Mutations in a nanobody designed against Rhodospirillales glutaredoxin

Target glutaredoxin: MKVEIYTKETCMFCHKAKAWFAEHNIPYEEKDVGTTAAFSAMQERVPGAKTVPQILIDGHVIGGWDNLSAYAEPILKKLRTAYPA

Starting nanobody, numbered sequentially along the chain: QVQLQESGGGLVQAGGSLRLSCAASGRTSSISQTGWFRQAPGKEREFVAAVVFLLEVTYYADSVKGRFTISRDNAKNTVFLQMNSLKPEDTAVYYCAGANGIIYPDRADEYAYWGKGTQVTVSS

Structure prediction before any mutation:
């Protein structure tokens, strides 16, 4: 089960998303979108995305921090099938 | 670049059953959630059911809870709505909708892709 997070350096909600995964001991791959090319590559994976973070789990788009927060309990339950506490 | 096609609508007597299908084509990997909505003449579109693919969780409007079941065939990129114990009040055009992320199930304006709809008519 693979977690990917698109981020920028000065992004408060990116820090919140990364902290949430780290707090629960869930590994993630961080993808910086600091260049126009990198941001465009994110938009190919996440149609319509205009902001970071953008979170994907096994290639399924979760969304940003608000989406992760709203579904935090069921997301963590799913992740625990691959990453036991 | 995602296309959704509903099928399985039709005319049925009250108490009967129908199974609707929502087939997705194109960039189907960008869809994380599918919802069903319905609209009767002169009424606003209303939420019916949704499934969040990764989490395998389902949501239902109170008016259909216990009668309708949403399910997914991942291998065929198809979502189904099994409608049992149909009532004349269920008569509507049924639309399937897809979202690029996981969203609140009943927020129609957050779904990015919409089918053209299929008519369901329940006679008394």
């Amino acid at each position: 089960m693979k977690v990917e997070i698109y981020t920028k350096e000065t992004c408060m909600f990116c820090h919140k998303a990364k902290a949430w995964f780290a707090e629960h001991n869930i590994p993630y791959e961080e993808k910086d979108v600091g260049t126009t090319a990198a941001f465009s590559a994110m938009q190919e994976r996440v149609p319509g995305a205009k902001t970071v973070p953008q979170i994907l789990i096994d290639g399924h788009v979760i969304g940003g921090w608000d989406n992760l927060s709203a579904y935090a309990e069921p997301i963590l339950k799913k992740l625990r099938t691959a990453y036991p506490a | 670049q995602v296309q959704l096609q509903e099928s399985g609508g039709g005319l049925v007597q009250a108490g009967g059953s129908l199974r609707l299908s929502c087939a997705a084509s194109g960039r189907t990997s960008s869809i994380s959630q599918t919802g069903w909505f319905r609209q009767a003449p002169g009424k606003e579109r209303e939420f019916v059911a949704a499934v969040v693919f990764l989490l395998e969780v389902t949501y239902y409007a109170d008016s259909v809870k216990g009668r309708f079941t949403i399910s997914r065939d991942n291998a065929k990129n198809t979502v189904f709505l099994q409608m049992n114990s149909l009532k004349p009040e269920d008569t509507a055009v049924y639309y399937c909708a897809g979202a690029n992320g996981i969203i609140y199930p009943d927020r129609a304006d957050e779904y990015a892709y919409w089918g053209k709809g299929t008519q369901v008519t329940v006679s008394s």

All structures and changes in binding were computed, and none was confirmed by measurement.

1. The mutation p.Val52Ile changed a CDR2 valine that rested against helical Tyr71 of the target. The variant was predicted to bind better and became the running best. Isoleucine kept the contact, and its extra carbon probably fitted more snugly against the aromatic ring.

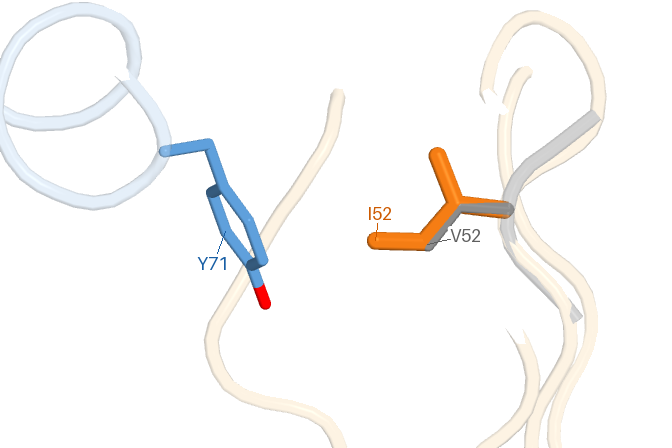
The p.Val52Ile site beside target Tyr71, with the old side chain gray, the new one orange and target residues blue. The close-ups each come from a single predicted structure, whose polar contacts are dashed; the discussion ignores those that don't recur across predictions.

2. Next, p.Ile52Ala shortened that same side chain beside target Tyr71. The prediction was a far worse binder. Alanine made no stable contact, and nanobody Ile102 lost its packing on target Ile75, suggesting that bulk at position 52 supported neighboring contacts too.

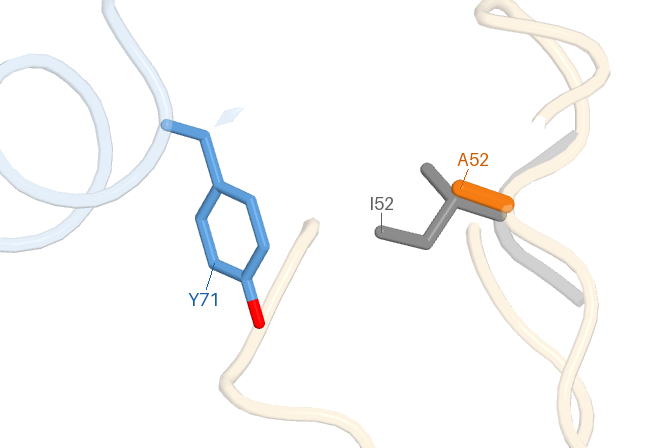
The p.Ile52Ala site with target Tyr71.

3. The mutation p.Tyr59Lys replaced another CDR2 residue lying against target Tyr71. Predicted affinity worsened. Lysine did not hold the contact, and nanobody Ile102 again parted from target Ile75. A flexible, charged chain was probably a poor substitute for ring-to-ring packing.

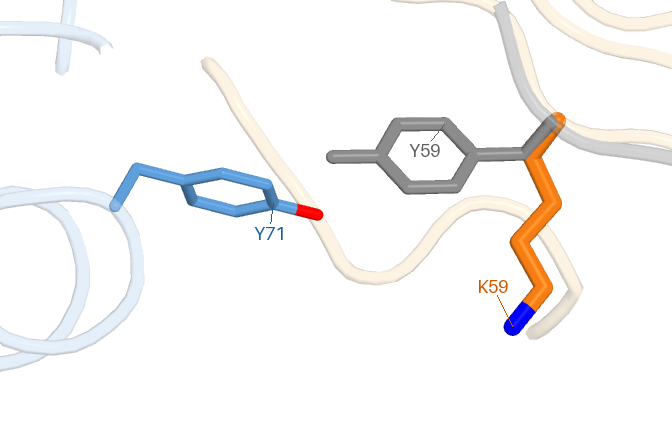
The p.Tyr59Lys site with target Tyr71.

4. In CDR3, p.Tyr113Ile replaced a tyrosine that only grazed Pro47 in a target loop. Modelled recognition of the target was about equal to that of the running best, which was retained. Isoleucine made no lasting contact, so the original touch apparently contributed little.

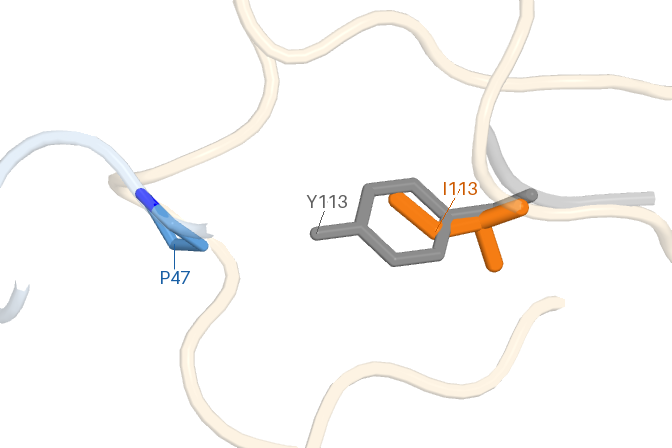
The p.Tyr113Ile site with target Pro47.

5. The mutation p.Val57Glu put a charge at a CDR2 position with no stable target contact. Per the model, binding moved neither up nor down, and valine stayed. Glutamate merely brushed target Pro74, consistent with an exposed position at the rim.

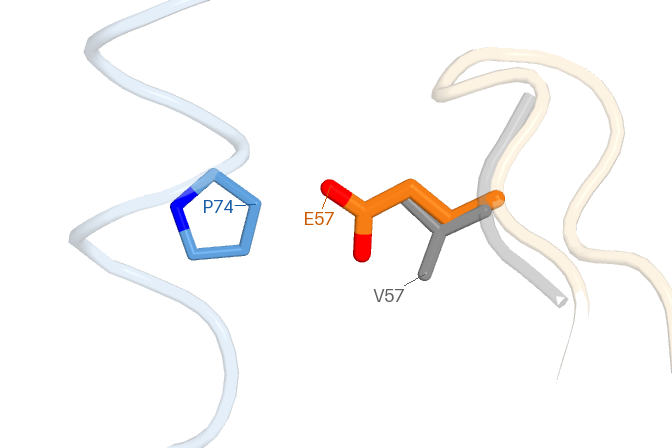
The p.Val57Glu site with target Pro74.

6. In CDR3, p.Ile103Ser altered a residue whose backbone was hydrogen-bonded to target Tyr71. The variant was predicted to bind far worse. The bond survived, so the contacts did not explain the loss. Isoleucine may have helped to hold the loop in shape.

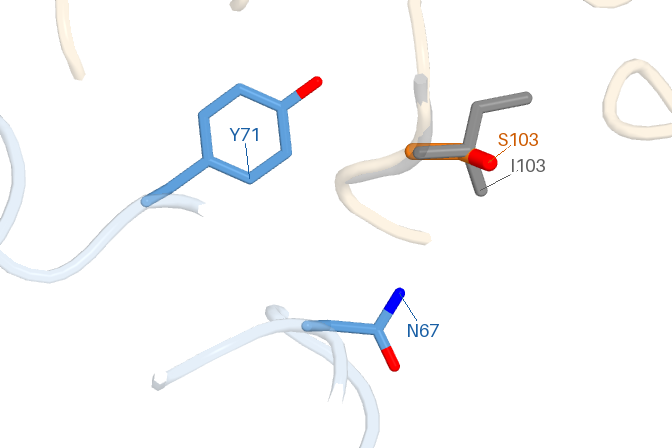
The p.Ile103Ser site with target Asn67 and Tyr71.

7. The mutation p.Leu54Gln replaced a CDR2 leucine nestled against the target's strand residues Ile57 and His60 and helical Lys78. The result was a far worse predicted binder. The nanobody could no longer be placed reliably on the target, perhaps because a polar amide did not suit this largely nonpolar contact.

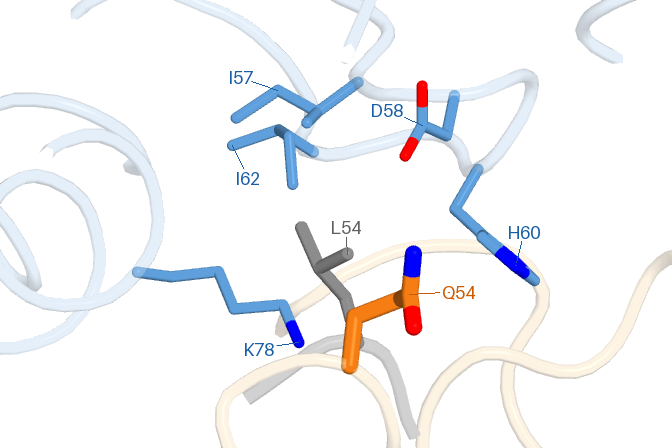
The p.Leu54Gln site with target Ile57, His60, Ile62 and Lys78.

8. With p.Ile103Asp, an acidic residue replaced the isoleucine whose backbone bonded to target Tyr71. Computed affinity worsened sharply. Aspartate kept that bond and added one to target Asn67, but nanobody Ile102 lost contact with target Ile75. As with serine, a small polar group seemed unable to stand in for the hydrophobic side chain, even with an extra bond.

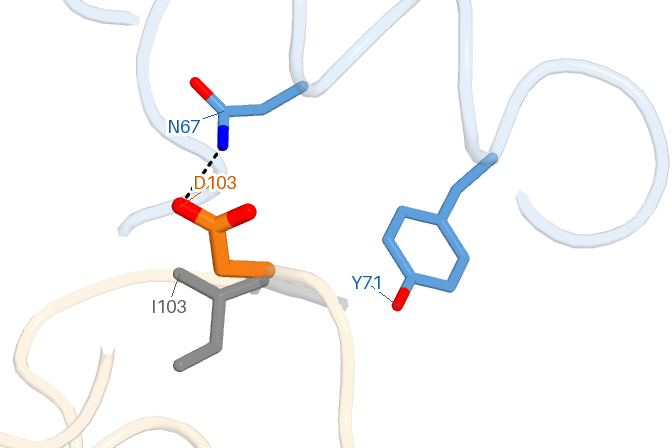
The p.Ile103Asp site with target Asn67 and Tyr71.

9. The mutation p.Gln33Met changed a CDR1 residue that had no persistent contact with the target. Predicted recognition improved, and this variant became the running best. Methionine made no such contact either, leaving the gain unexplained at the interface. Better packing within the nanobody was one possibility.

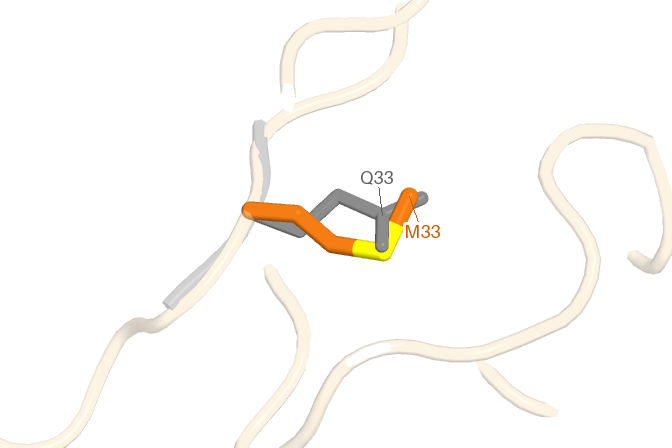
The p.Gln33Met site, with no target residue near enough to be drawn.

10. The mutation p.Val57Glu was tried on this new background, where the valine lightly touched target Pro74. Modelled binding stayed about level, and the running best was unchanged. Glutamate now packed against the proline, but closer contact at the rim apparently added little.

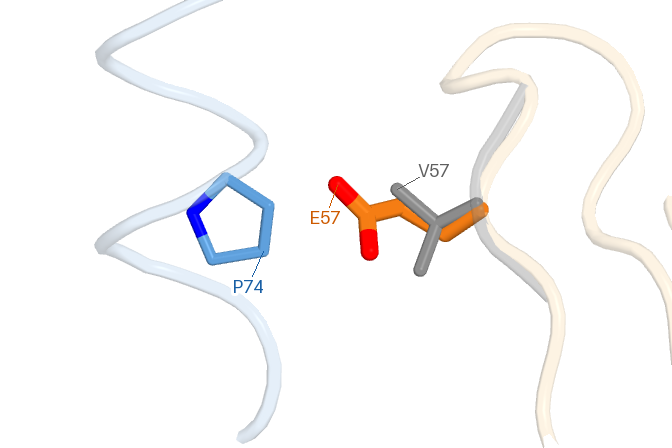
The p.Val57Glu site with target Pro74, in the Met33 background.

11. The mutation p.Tyr59Glu exchanged the CDR2 ring lying on target Tyr71 for a carboxylate. The variant was expected to bind far worse. That contact disappeared, as did the one between nanobody Ile102 and target Ile75. Nanobody Leu55 and Asn100 gained packing on target Tyr71 and Pro47, respectively, without compensating. Since both charges had fared badly here, loss of the ring was the likely common cause.

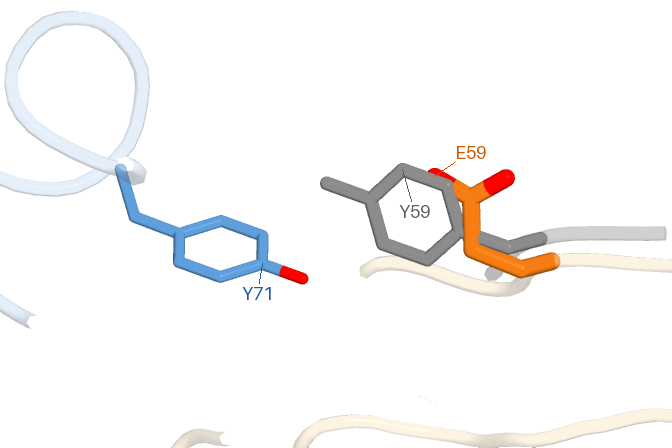
The p.Tyr59Glu site with target Tyr71.

12. One variant combined p.Leu54Ser, p.Ile103Trp and p.Tyr104Phe. The original residues had, respectively, packed on target Ile57 and His60, made the backbone bond to target Tyr71, and rested on target Ala70. The prediction was a far worse binder, with no dependable binding arrangement. No single mutation could be blamed, although polar serine at position 54 recalled the glutamine variant.

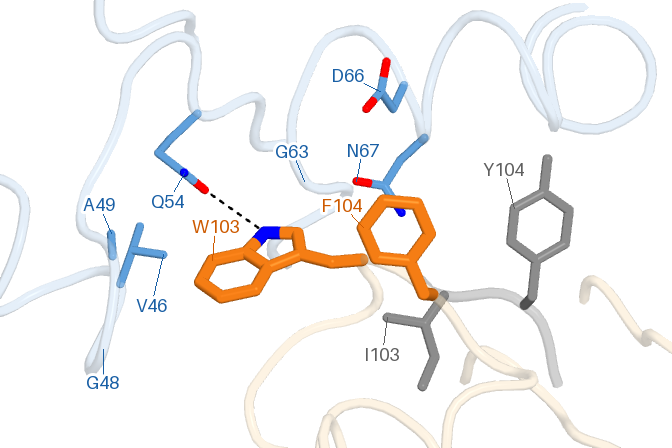
The p.Ile103Trp and p.Tyr104Phe sites with target residues including Gly63, Asp66 and Asn67.

13. Another variant combined p.Arg27Asn, p.Ile102Arg and p.Tyr104Asp. In CDR1, Arg27 had formed a salt bridge with target Glu44. In CDR3, Ile102 had packed on target Ile62, Tyr71 and Ile75, its backbone bonding to target Asn67 and to the backbone of target Ile62, while Tyr104 lay on target Ala70. Predicted affinity fell steeply. The salt bridge vanished, Arg102 and Asp104 only skimmed the target, and nanobody Ser30, Ser32 and Ile52 lost their contacts. New contacts from nanobody Glu56 to target Lys78 and nanobody Pro105 to target Tyr71 suggested a shifted interface. Placing a charge in the hydrophobic site at 102 was a plausible cause, but was not tested alone.

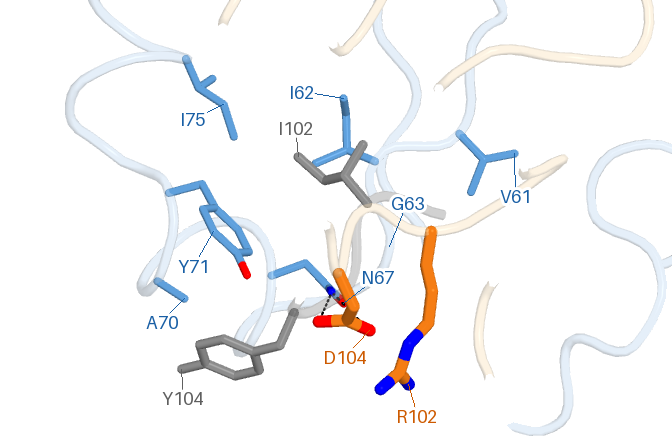
The p.Ile102Arg and p.Tyr104Asp sites with target Ile62, Asn67, Ala70, Tyr71 and Ile75.

14. The mutation p.Ser30Lys lengthened a CDR1 residue that sat against target Pro47. Modelled recognition was poorer than in the running best. Lysine kept that contact and bonded to the backbone of target Glu44, while nanobody Asn100 also reached the proline. These gains did not explain the decline, which might have reflected the cost of confining a long, charged chain.

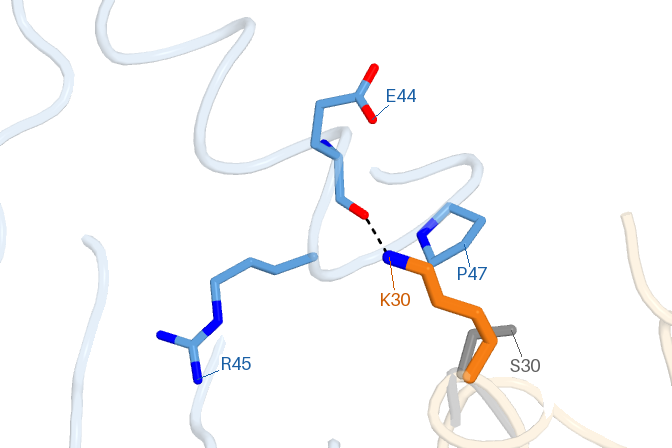
The p.Ser30Lys site with target Glu44, Arg45 and Pro47.

15. The mutations p.Val57Glu, p.Ile102Leu and p.Tyr104Lys were made together. Val57 had grazed target Pro74, Ile102 had lain among target Ile62, Tyr71 and Ile75, and Tyr104 had rested on target Ala70. Per the model, binding moved upward, and all three were carried forward. Leu102 preserved the packing and both backbone bonds, whereas Glu57 and Lys104 only brushed target Pro74 and Tyr71, respectively. Because p.Val57Glu alone had been neutral, the gain probably involved one or both CDR3 mutations, whose effects could not be separated.

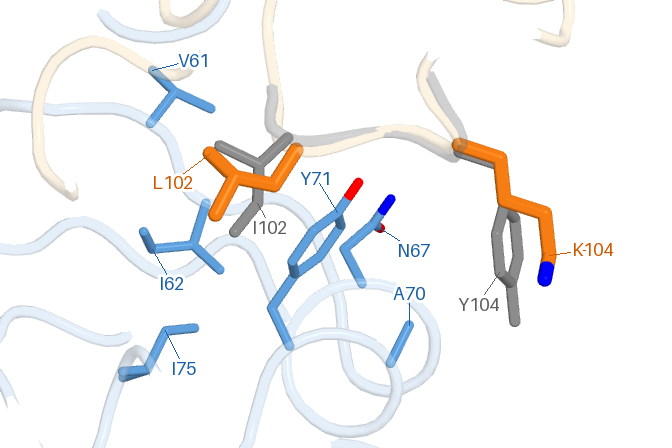
The p.Ile102Leu and p.Tyr104Lys sites with target Ile62, Asn67, Ala70, Tyr71 and Ile75.

16. The mutation p.Ser30Thr added a methyl group to the serine against target Pro47. The variant was predicted to bind about equally, and serine was kept. Threonine retained the contact, and nanobody Asn100 also met the proline. The site appeared to tolerate a compact side chain better than lysine.

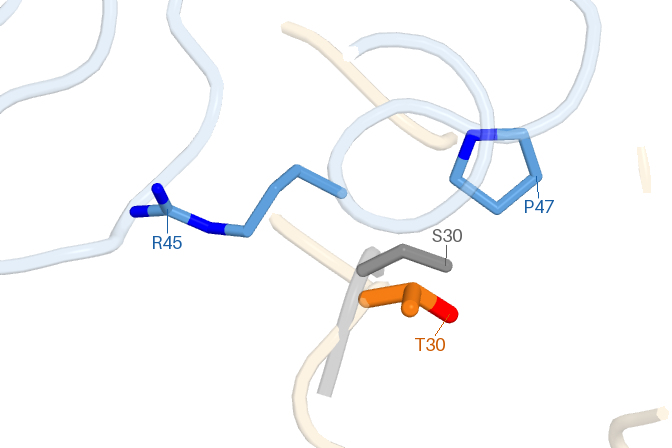
The p.Ser30Thr site with target Arg45 and Pro47.

17. The mutation p.Leu54Val shortened the CDR2 side chain packed on target Ile57 and His60. The model gave a worse binder. Valine still touched both residues but probably filled the space less well. The smaller penalty than with glutamine suggested that both nonpolar character and reach mattered.

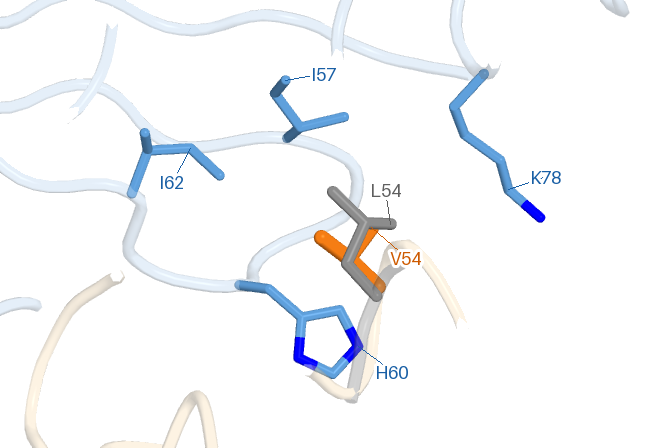
The p.Leu54Val site with target Ile57, His60, Ile62 and Lys78.

18. The mutation p.Leu102Trp enlarged the CDR3 residue seated among target Ile62, Tyr71 and Ile75. Predicted affinity worsened greatly. Tryptophan kept the packing and backbone bonds, but nanobody Leu55 lost contact with target Ile75. The bulky indole probably crowded a site suited to leucine or isoleucine.

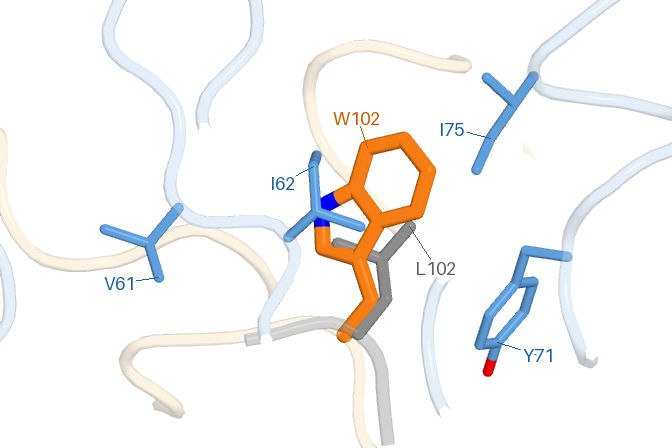
The p.Leu102Trp site with target Val61, Ile62, Tyr71 and Ile75.

19. The mutation p.Gly101Tyr added a ring where a CDR3 glycine had lightly touched target Val61 and Ile62. Computed recognition was about equal to that of the running best, so glycine remained. Tyrosine packed on target Gly63, apparently finding room but no net advantage.

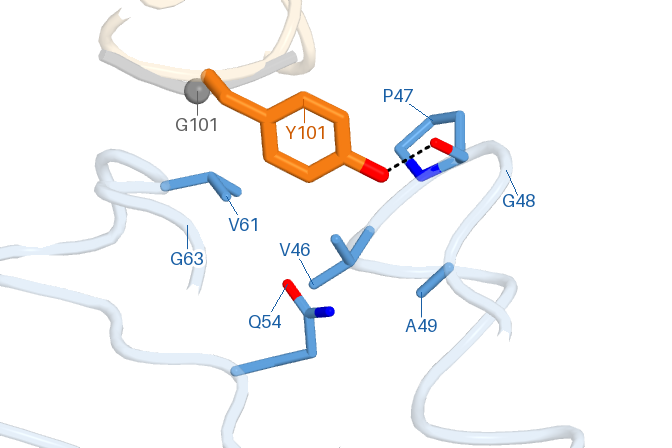
The p.Gly101Tyr site with target residues including Pro47, Val61 and Gly63.

The best design overall was variant 15, carrying p.Gln33Met, p.Val52Ile, p.Val57Glu, p.Ile102Leu and p.Tyr104Lys. It had a confidently modelled interface and was predicted to bind far better than the starting nanobody.

Final sequence: QVQLQESGGGLVQAGGSLRLSCAASGRTSSISMTGWFRQAPGKEREFVAAVIFLLEETYYADSVKGRFTISRDNAKNTVFLQMNSLKPEDTAVYYCAGANGLIKPDRADEYAYWGKGTQVTVSS

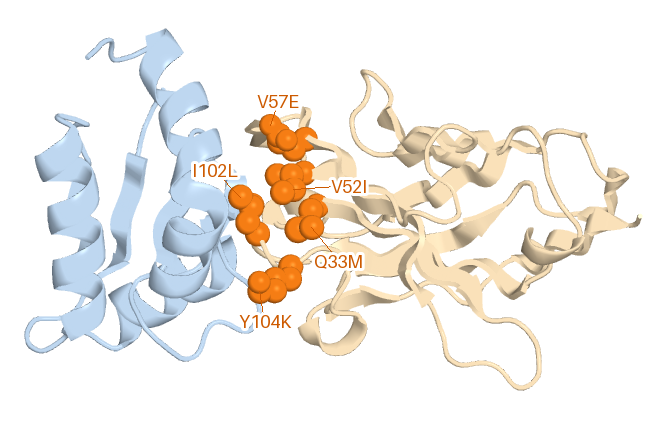
The final complex, with the target pale blue, the nanobody pale orange and side chains that differ from the start as orange spheres.

The predictions favored medium-sized aliphatic side chains on the target's hydrophobic surface between strand and helix. Nanobody Leu102 lay among target Ile62, Tyr71 and Ile75, Ile52 against target Tyr71, and Leu54 on target Ile57 and His60. Nanobody Leu55, never varied, covered target Pro74, Ile75 and Lys78. Backbone bonds from nanobody residues 102 and 103 anchored CDR3, while in CDR1 Arg27 paired with target Glu44, Ser32 bonded to the backbone of target Val61, and a small residue at 30 suited target Pro47.

The model also preferred nanobody Ile103, Met33 and Tyr59, although the last two made no firm target contact in the final complex. Nanobody positions 57, 101 and 113 tolerated the substitutions tried. The predictions argued against shrinking nanobody residues 52 or 54, small polar groups at 103, a polar group at 54, charges at 59, lysine at 30 and tryptophan at 102. Added hydrogen bonds did not rescue a poorly suited side chain.